# Design review of a nanobody against a bacterial OsmC family peroxiredoxin

The starting design was a 121-residue nanobody that lay across strands, loops and an acidic helical patch of its target, a bacterial OsmC family peroxiredoxin. All structures and binding effects described here were computed, and none was measured.

Target sequence: MTTASIASIAYRVEIRNGRHELTADEPLNLGGGDTGPTPDELLEAALASCTAITLRMYANRKEWPVTEINVAVYLERKDDKTIFTRNIQIEGTIDEAQKERLLQIAKACPVSKTLSGSIDIKTQIV

Starting nanobody: QVQLVESGGGLVQAGGSLRLSCAASGRTDDIYAMGWFRQAPGKEREFVAVVYWSSGRTDYAHSVKGRFTISRDNAKNTVYLQMNSLKPEDTAVYYCAVIDYSPFQGRRIYWGQGTQVTVSS

The two are predicted to dock like this:
């Protein structure tokens, strides 16, 4: 479970999950403190990290000699949808068929599936 | 509204250098970052480099680290991309981008029209 808390300081948010902490904020031009990533940057980080982890797990399971995985993700809002663009760079002694397989694995990472599917957000004030 | 004018593209031999420029005009008080992206035929637009406007911090795609340098001139609202040790795989249309944030609507990206860079072998 992840919790987020904001007090009177605009707009620093303390985020916790019981073992880990991070800060989110907004840019200076929106009156924020720029003391951490924006919520949109946290979305990008979630997809980028999930992609990198999933590829690393798969390459390890296959014993493929992948030495480094670099993932860049940016989002933009266009018309009535959100577009995530994901660029993956892989270092290692692997062939084109292995790269194509890793591309398919990346598309199937859990966060990719979540963001590509229908999402139901249930909300209440307690 | 933000308007972006790119310049500096062209044809260059492998191993050569080019310097791209992009000037932003219009509503420029709210710039969060400026950067460069590129798109080769049949491929998706890919991140190349970014400079965060307030801090001056930079970040680069792995494929261009050590060869490309992004810099800024805040007084001119201009971003530069110095491209050294160019390779044929750097051939693409290079797009300048301005990134800002709108209250309650979040991130926005404004794109230039692009400038062609062609690296011959």
């Amino acid at each position: 479970m992840t919790t987020a808390s904001i007090a009177s300081i605009a707009y620093r948010v303390e985020i916790r999950n019981g073992r880990h902490e991070l800060t989110a904020d907004e840019p200076l031009n929106l009156g924020g403190g720029d003391t951490g990533p924006t919520p949109d940057e946290l979305l990008e980080a979630a997809l980028a990290s999930c992609t990198a982890i999933t590829l690393r797990m798969y390459a390890n399971r296959k014993e493929w000699p992948v030495t480094e995985i670099n993932v860049a993700v940016y989002l933009e809002r266009k018309d009535d949808k959100t577009i995530f663009t994901r660029n993956i760079q892989i270092e290692g002694t692997i062939d084109e068929a292995q790269k194509e397989r890793l591309l398919q694995i990346a598309k199937a990472c859990p966060v990719s599936k979540t963001l590509s599917g229908s999402i139901d957000i249930k909300t209440q004030i307690v | 509204q933000v308007q972006l004018v790119e310049s500096g593209g062209g044809l260059v031999q492998a191993g050569g250098s080019l310097r791209l420029s992009c000037a932003a005009s219009g509503r420029t008080d709210d710039i969060y970052a400026m950067g460069w992206f590129r798109q080769a035929p049949g491929k998706e637009r890919e991140f190349v480099a970014v400079v965060y406007w307030s801090s001056g911090r930079t970040d680069y795609a792995h494929s261009v680290k050590g060869r490309f340098t992004i810099s800024r001139d805040n007084a001119k609202n201009t971003v530069y991309l110095q491209m050294n040790s160019l390779k044929p795989e750097d051939t693409a249309v290079y797009y300048c981008a301005v990134i800002d944030y709108s209250p309650f609507q979040g991130r926005r990206i404004y794109w230039g029209q692009g400038t062609q860079v062609t690296v011959s072998s």

Numbering runs sequentially along each chain, without an antibody scheme. The binder's framework met the target's strands: F37 and W111 rested on target Y74, W111 hydrogen-bonded to E76, and the backbones of R45 and F47 bonded to Y74 and N87, respectively. Binder H62 lay against target N70 and Q89 and bonded to E91. CDR1 and CDR3 covered the target's loop around P27 and its helical acids D40, E41 and E44.

## Trial 1: Y101R/R107Q

Both edits fell in CDR3. Binder Y101 had rested on target P27, L30 and T38, hydrogen-bonding to T38. Binder R107 had formed salt bridges with E41 and E44 and a backbone hydrogen bond to D40. The pair was expected to enhance affinity, and this variant became the parent sequence.

R101 formed salt bridges with target E26 and D40 while staying against L30 and T38. Q107 hydrogen-bonded to target E44 and the L75 backbone, and its own backbone bonded to D40 and R77. Moving the positive charge may have kept the acids paired while letting an amide link helix and strand, though neither edit was tested alone.

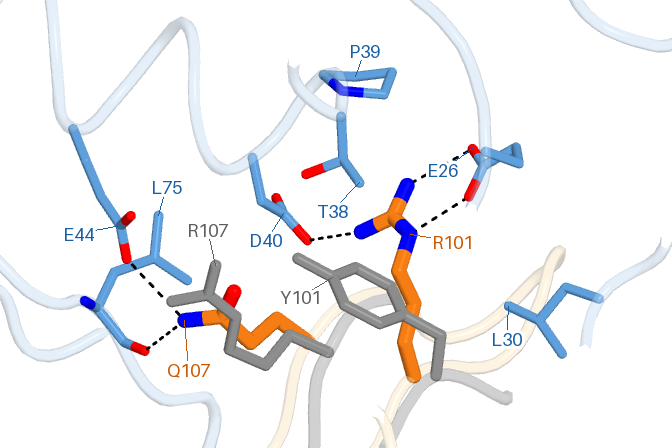
Y101R/R107Q, with old side chains in gray, new ones in orange, and target residues including E26, D40, E44 and L75 in blue. The close-ups each come from a single predicted structure, whose polar contacts are dashed; the text goes by what most predictions agree on, which may be fewer bonds.

## Trial 2: Y32F/S54K

In CDR1, Y32 had lain against target P27 and E41 and hydrogen-bonded to E41. In CDR2, S54 had grazed target L28 and N29. These edits were expected to reduce affinity and were dropped.

F32 kept only P27, K54 settled against L28, and binder W111 lost its packing against E76. Removing the hydroxyl that bonded to E41 was a plausible cause, although the lysine could have contributed.

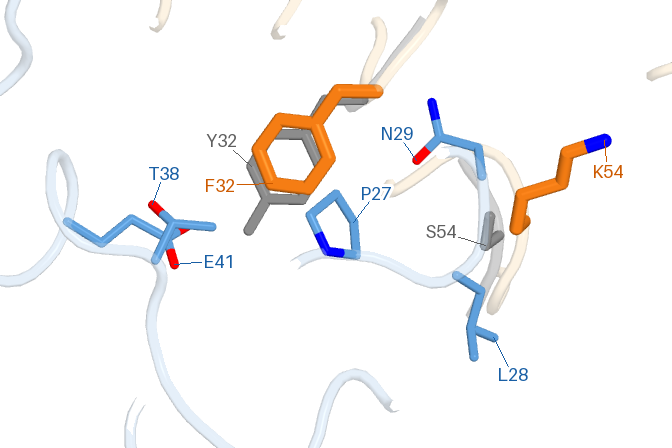
Y32F/S54K beside target P27, L28, N29 and E41.

## Trial 3: D30Y/S54G

Binder D30 in CDR1 had only brushed target N29 and L30, as S54 had brushed L28 and N29. Affinity was expected to stay about the same, so the parent sequence stood.

Y30 leaned on target L30, and G54 remained marginal near N29. Extra packing at this edge apparently added little, unless the flexible glycine offset it.

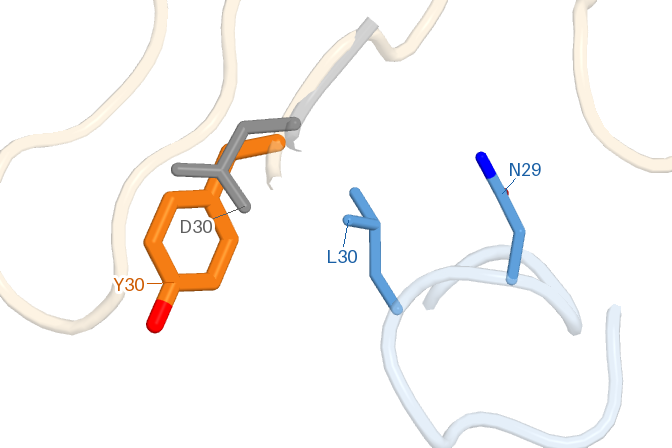
D30Y beside target N29 and L30.

## Trial 4: S102D/G106S

Within CDR3, S102 had made slight contact with target L30, and G106 with D40 and R77. A large reduction in affinity was expected, and neither edit was kept.

D102 stayed peripheral, S106 hydrogen-bonded to target R77, and binder R101 gained a bond to T38, but binder I109 came away from Y74. The contacts did not readily explain so large a loss. An added carboxylate may have suited the acidic surface poorly, or the loop may have needed glycine's backbone freedom.

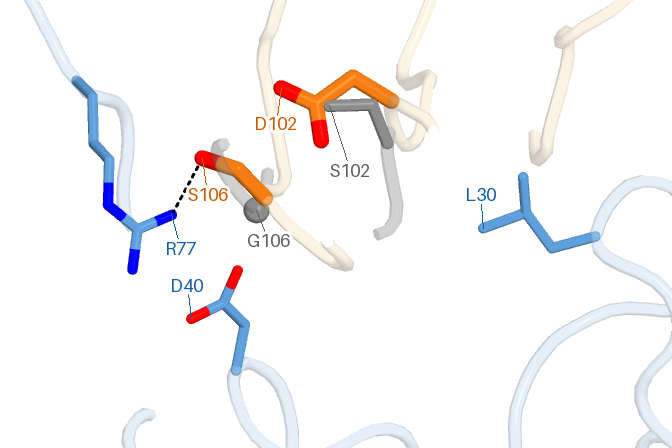
S102D/G106S with target L30, D40 and R77.

## Trial 5: Y52E/S55D

These CDR2 edits replaced Y52, which had skimmed target E41, and S55, which had no stable partner. Together they were expected to reduce affinity, leaving the parent sequence unchanged.

Both new carboxylates sat near target D34. Binder R57 gained a salt bridge to D34, while W111 lost its packing against E76. Repulsion between like charges probably outweighed the new bridge.

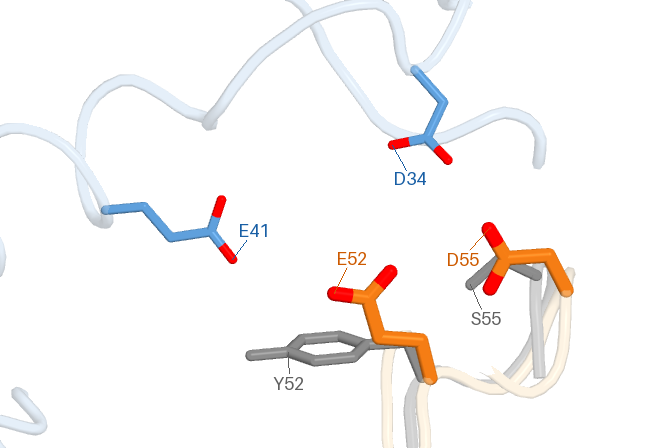
Y52E/S55D with target D34 and E41.

## Trial 6: I31V/P103I

The backbone of I31 in CDR1 had hydrogen-bonded to target N29, whereas P103 in CDR3 had no persistent contact in the parent sequence. Enhanced affinity was expected from the combination, and both edits were carried forward.

V31 only grazed N29, while I103 reached target Y11. New hydrophobic packing against that aromatic ring seemed the likelier explanation, but the two edits were not separated.

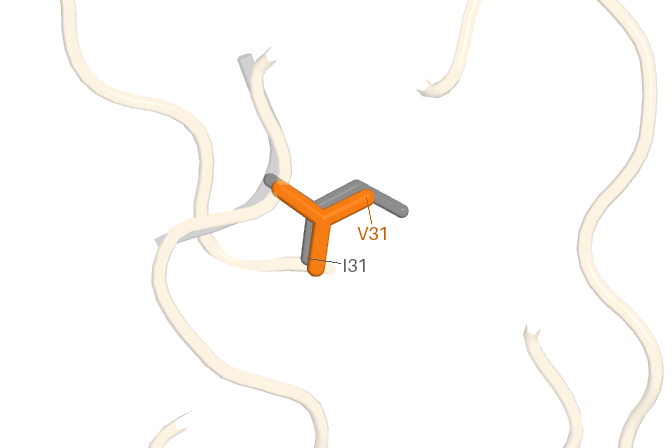
I31V, with no target residue near enough to be drawn.

## Trial 7: R101Y/Q107D

Binder R101 had paired with target E26 and D40 and lain along P27, L30 and T38. Binder Q107 had hydrogen-bonded to D40, E44, L75 and R77. Replacing both was expected to reduce affinity sharply, and the variant was set aside.

The binder could not be placed reliably, so no new contacts could be read. The edits removed a positive charge and put a negative one at a position that had faced D40 and E44, probably exchanging attraction for repulsion.

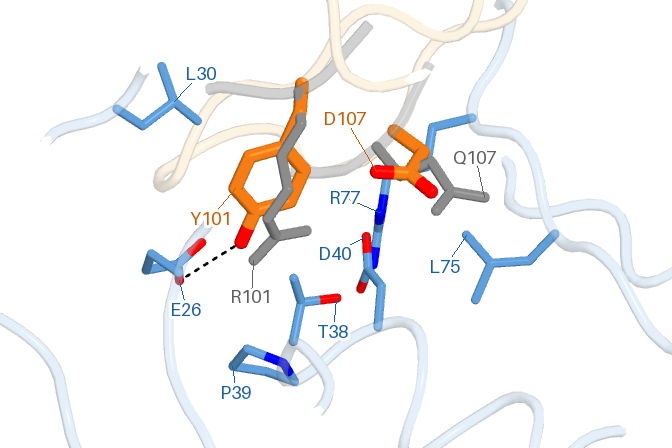
R101Y/Q107D with target residues including E26, D40, L75 and R77.

## Trial 8: S102M/R108I

In CDR3, S102 had lightly touched target L30, while R108 had lain against R77 and hydrogen-bonded to its backbone. The parent sequence was retained because the edits were expected to reduce affinity.

M102 found no lasting partner, and I108 scarcely reached R77. Binder I109 lost target Y74, although binder D30 gained a backbone bond to N29. A looser hold on the target's strand was the likely cost.

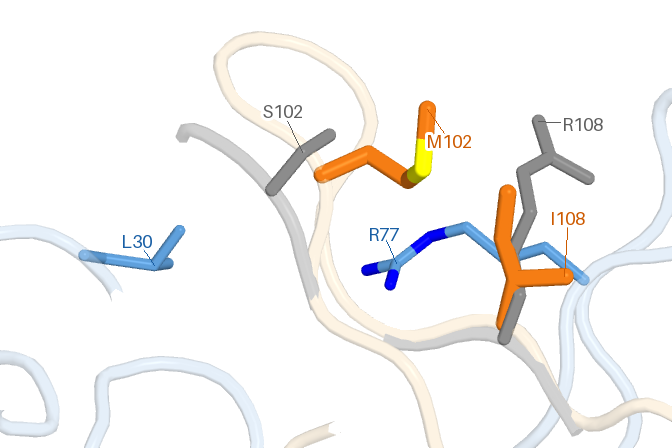
S102M/R108I with target L30 and R77.

## Trial 9: Q107S/I109V

Binder Q107 had linked target D40 and E44 with L75 and R77, and nearby I109 had covered Y74 and E76. Shortening both side chains was expected to reduce affinity greatly, and the edits were discarded.

S107 kept the backbone bonds to D40 and R77 and added a side-chain bond to D40, but lost E44 and L75. V109 retained only E76. Insufficient reach at either position could have explained the result.

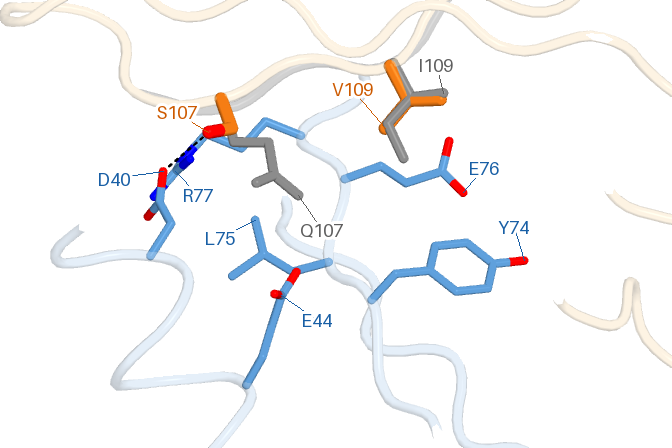
Q107S/I109V with target D40, E44 and Y74 through R77.

## Trial 10: Q107S/R108E

The same serine replaced Q107, the partner of target E44 and L75, while glutamate replaced R108, which had held target R77. Affinity was expected to be much reduced, so the parent sequence stayed.

S107 again bonded only to D40 and R77, and E108 made no consistent contact. Lost bonds to the strand probably mattered, perhaps compounded by more negative charge near an acidic surface.

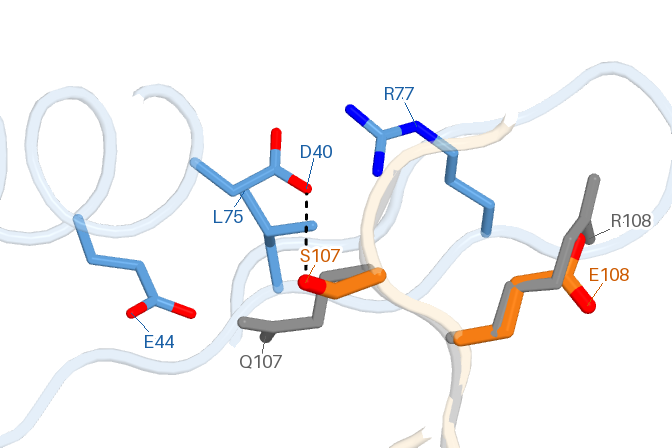
Q107S/R108E with target D40, E44, L75 and R77.

## Trial 11: S55N/Q107S

Here the edit at Q107, which had spanned the target's helix and strand, accompanied one at CDR2 S55, which by now grazed target D34. This pairing was expected to reduce affinity steeply and was not adopted.

N55 gained a hydrogen bond to D34, binder E46 lost its packing against N87, and S107 again missed E44 and L75. Large losses alongside three different companion edits pointed to Q107S as the shared cause, probably because serine was too short to span the site.

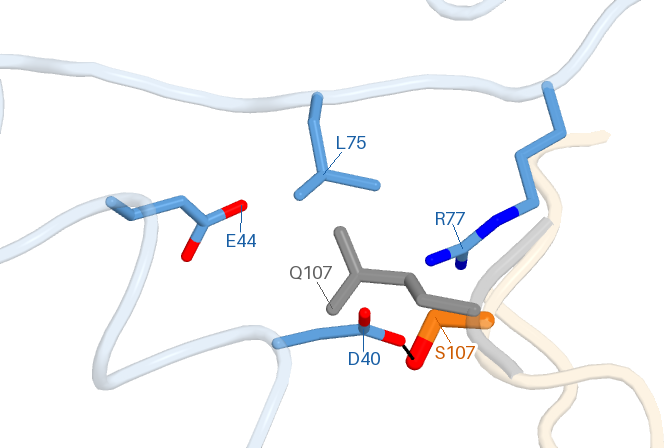
Q107S with target D40, E44, L75 and R77.

## Trial 12: S54R/Q105R

In the parent sequence, CDR2 S54 had rested on target L28, and CDR3 Q105 had just reached R77. Two arginines were expected to leave affinity essentially unchanged and were not kept.

R54 lay against target N29 instead, and R105 remained at the fringe of R77. Neither formed a salt bridge, suggesting that positive charge offered little without an acidic partner.

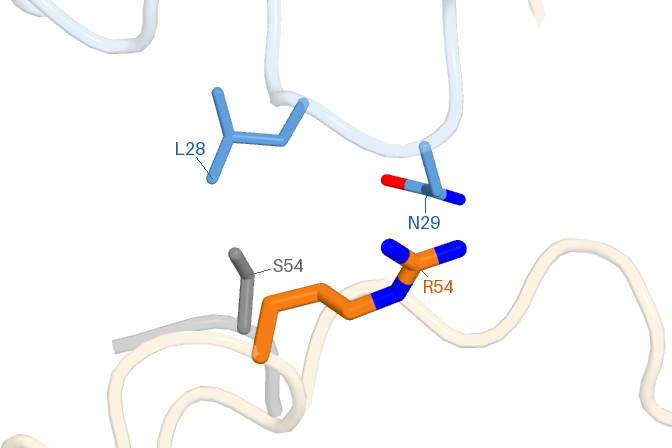
S54R beside target L28 and N29.

## Trial 13: D30N/Y32R

In CDR1, D30 had skimmed target N29, while Y32 had contacted P27, T38 and E41, with a hydrogen bond to E41. The edits were expected to enhance affinity, and both entered the parent sequence.

N30 stayed loosely near target N29 and L30. R32 kept P27 and formed salt bridges with D34 and E41. The gain could have come from those bridges, from removing the negative charge of D30, or from both.

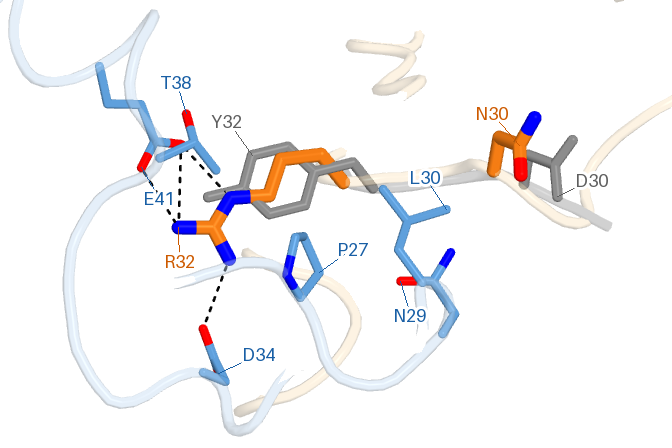
D30N/Y32R with target residues including P27, N29, D34 and E41.

## Trial 14: D100K/I109L

Binder D100 in CDR3 had no regular target contact, whereas I109 had sat against Y74 and E76. No appreciable change in affinity was expected, and the parent sequence was kept.

K100 also found no partner, and L109 preserved both strand contacts. Binder D29 lost a backbone bond to target N29, and H62 lost its packing against E91. Leucine appeared large enough to stand in for isoleucine.

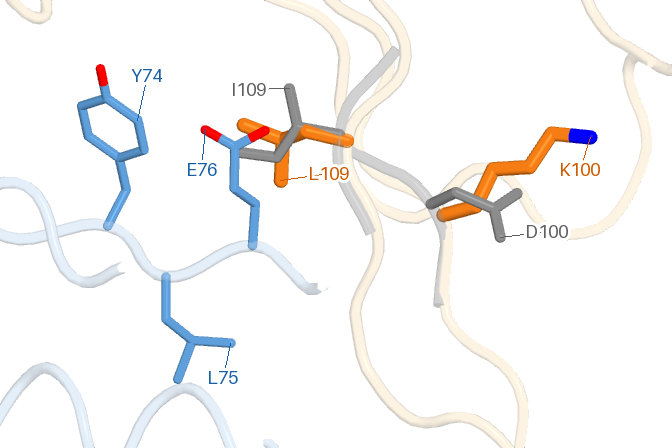
D100K/I109L with target Y74, L75 and E76.

## Trial 15: R32Y/D100K

Binder R32, which had touched target P27 and bridged to D34 and E41, reverted to tyrosine, while the unengaged D100 became lysine. Expected affinity remained about level, and the edits were not carried forward.

Y32 regained its packing against P27, T38 and E41 and its bond to E41, while K100 stayed free. The same D29 and H62 contacts disappeared as in trial 14, and binder R101 left P27. Tyrosine thus seemed a workable alternative in this setting, which cautioned against crediting trial 13 to arginine alone. K100 may also have compensated for the lost charge.

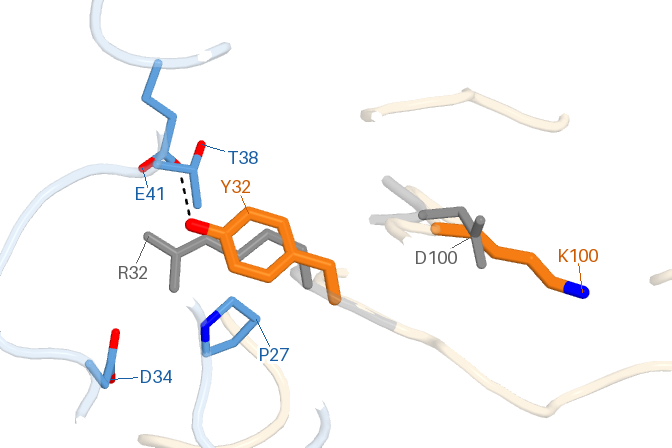
R32Y/D100K with target P27, D34, T38 and E41.

## Trial 16: N30D/Q107A

Binder N30 had lightly contacted target N29 and L30, and Q107 had maintained its bonds to D40, E44, L75 and R77. A severe reduction in affinity was expected, and the parent sequence stood.

No dependable binding arrangement emerged. Loss of the glutamine amide was the likeliest reason, in line with the serine variants, though the restored acid at position 30 may have added to it.

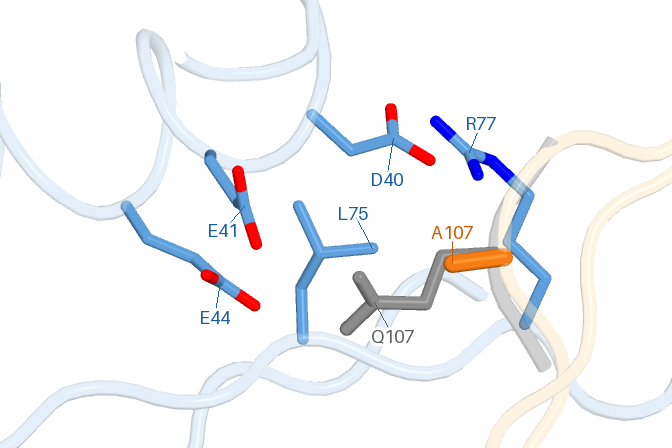
Q107A with target D40, E41, E44, L75 and R77.

## The final design: D30N/I31V/Y32R/Y101R/P103I/R107Q

The best design came from trial 13 and included the edits of trials 1 and 6. It was expected to enhance affinity greatly over the start, and its interface was predicted with confidence.

Final nanobody: QVQLVESGGGLVQAGGSLRLSCAASGRTDNVRAMGWFRQAPGKEREFVAVVYWSSGRTDYAHSVKGRFTISRDNAKNTVYLQMNSLKPEDTAVYYCAVIDRSIFQGQRIYWGQGTQVTVSS

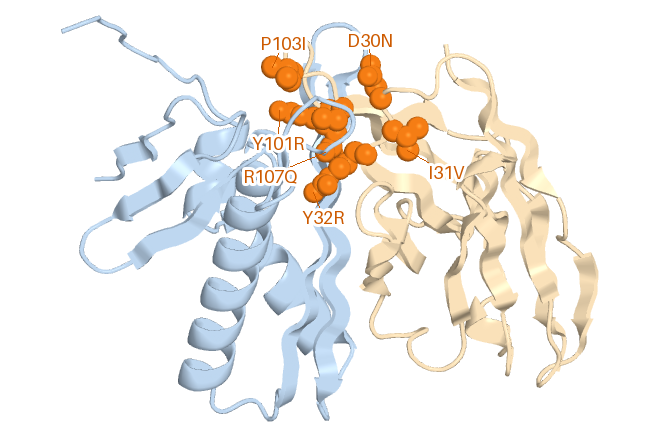
The whole final complex, with the target in pale blue, the binder in pale orange, and side chains that differ from the start as orange spheres.

## What the predictions favored

At the target's acidic patch, the predictions favored arginine at binder position 101, paired with E26 and D40, together with glutamine at 107, reaching E44 and the L75 backbone. Every variant that replaced this glutamine was expected to lose much affinity. Position 32 suited a side chain able to bond to target E41, either arginine or tyrosine, and the best design combined this with a neutral N30 and a hydrophobic I103 against target Y11.

Along the strands, the favored designs kept binder R108 on target R77 and isoleucine or leucine at 109 over Y74 and E76. Framework residues F37, R45, F47, H62 and W111 contacted the target in both the starting and final designs but were never varied. Positions 54, 100 and 105 appeared more tolerant.

Because edits always came in pairs, these assignments remained inferences. On that basis, the predictions argued against shortening binder residues 107 to 109, removing the polar group at 32, replacing G106 without a separate test, or adding acids to CDR2 and CDR3 near this already acidic surface.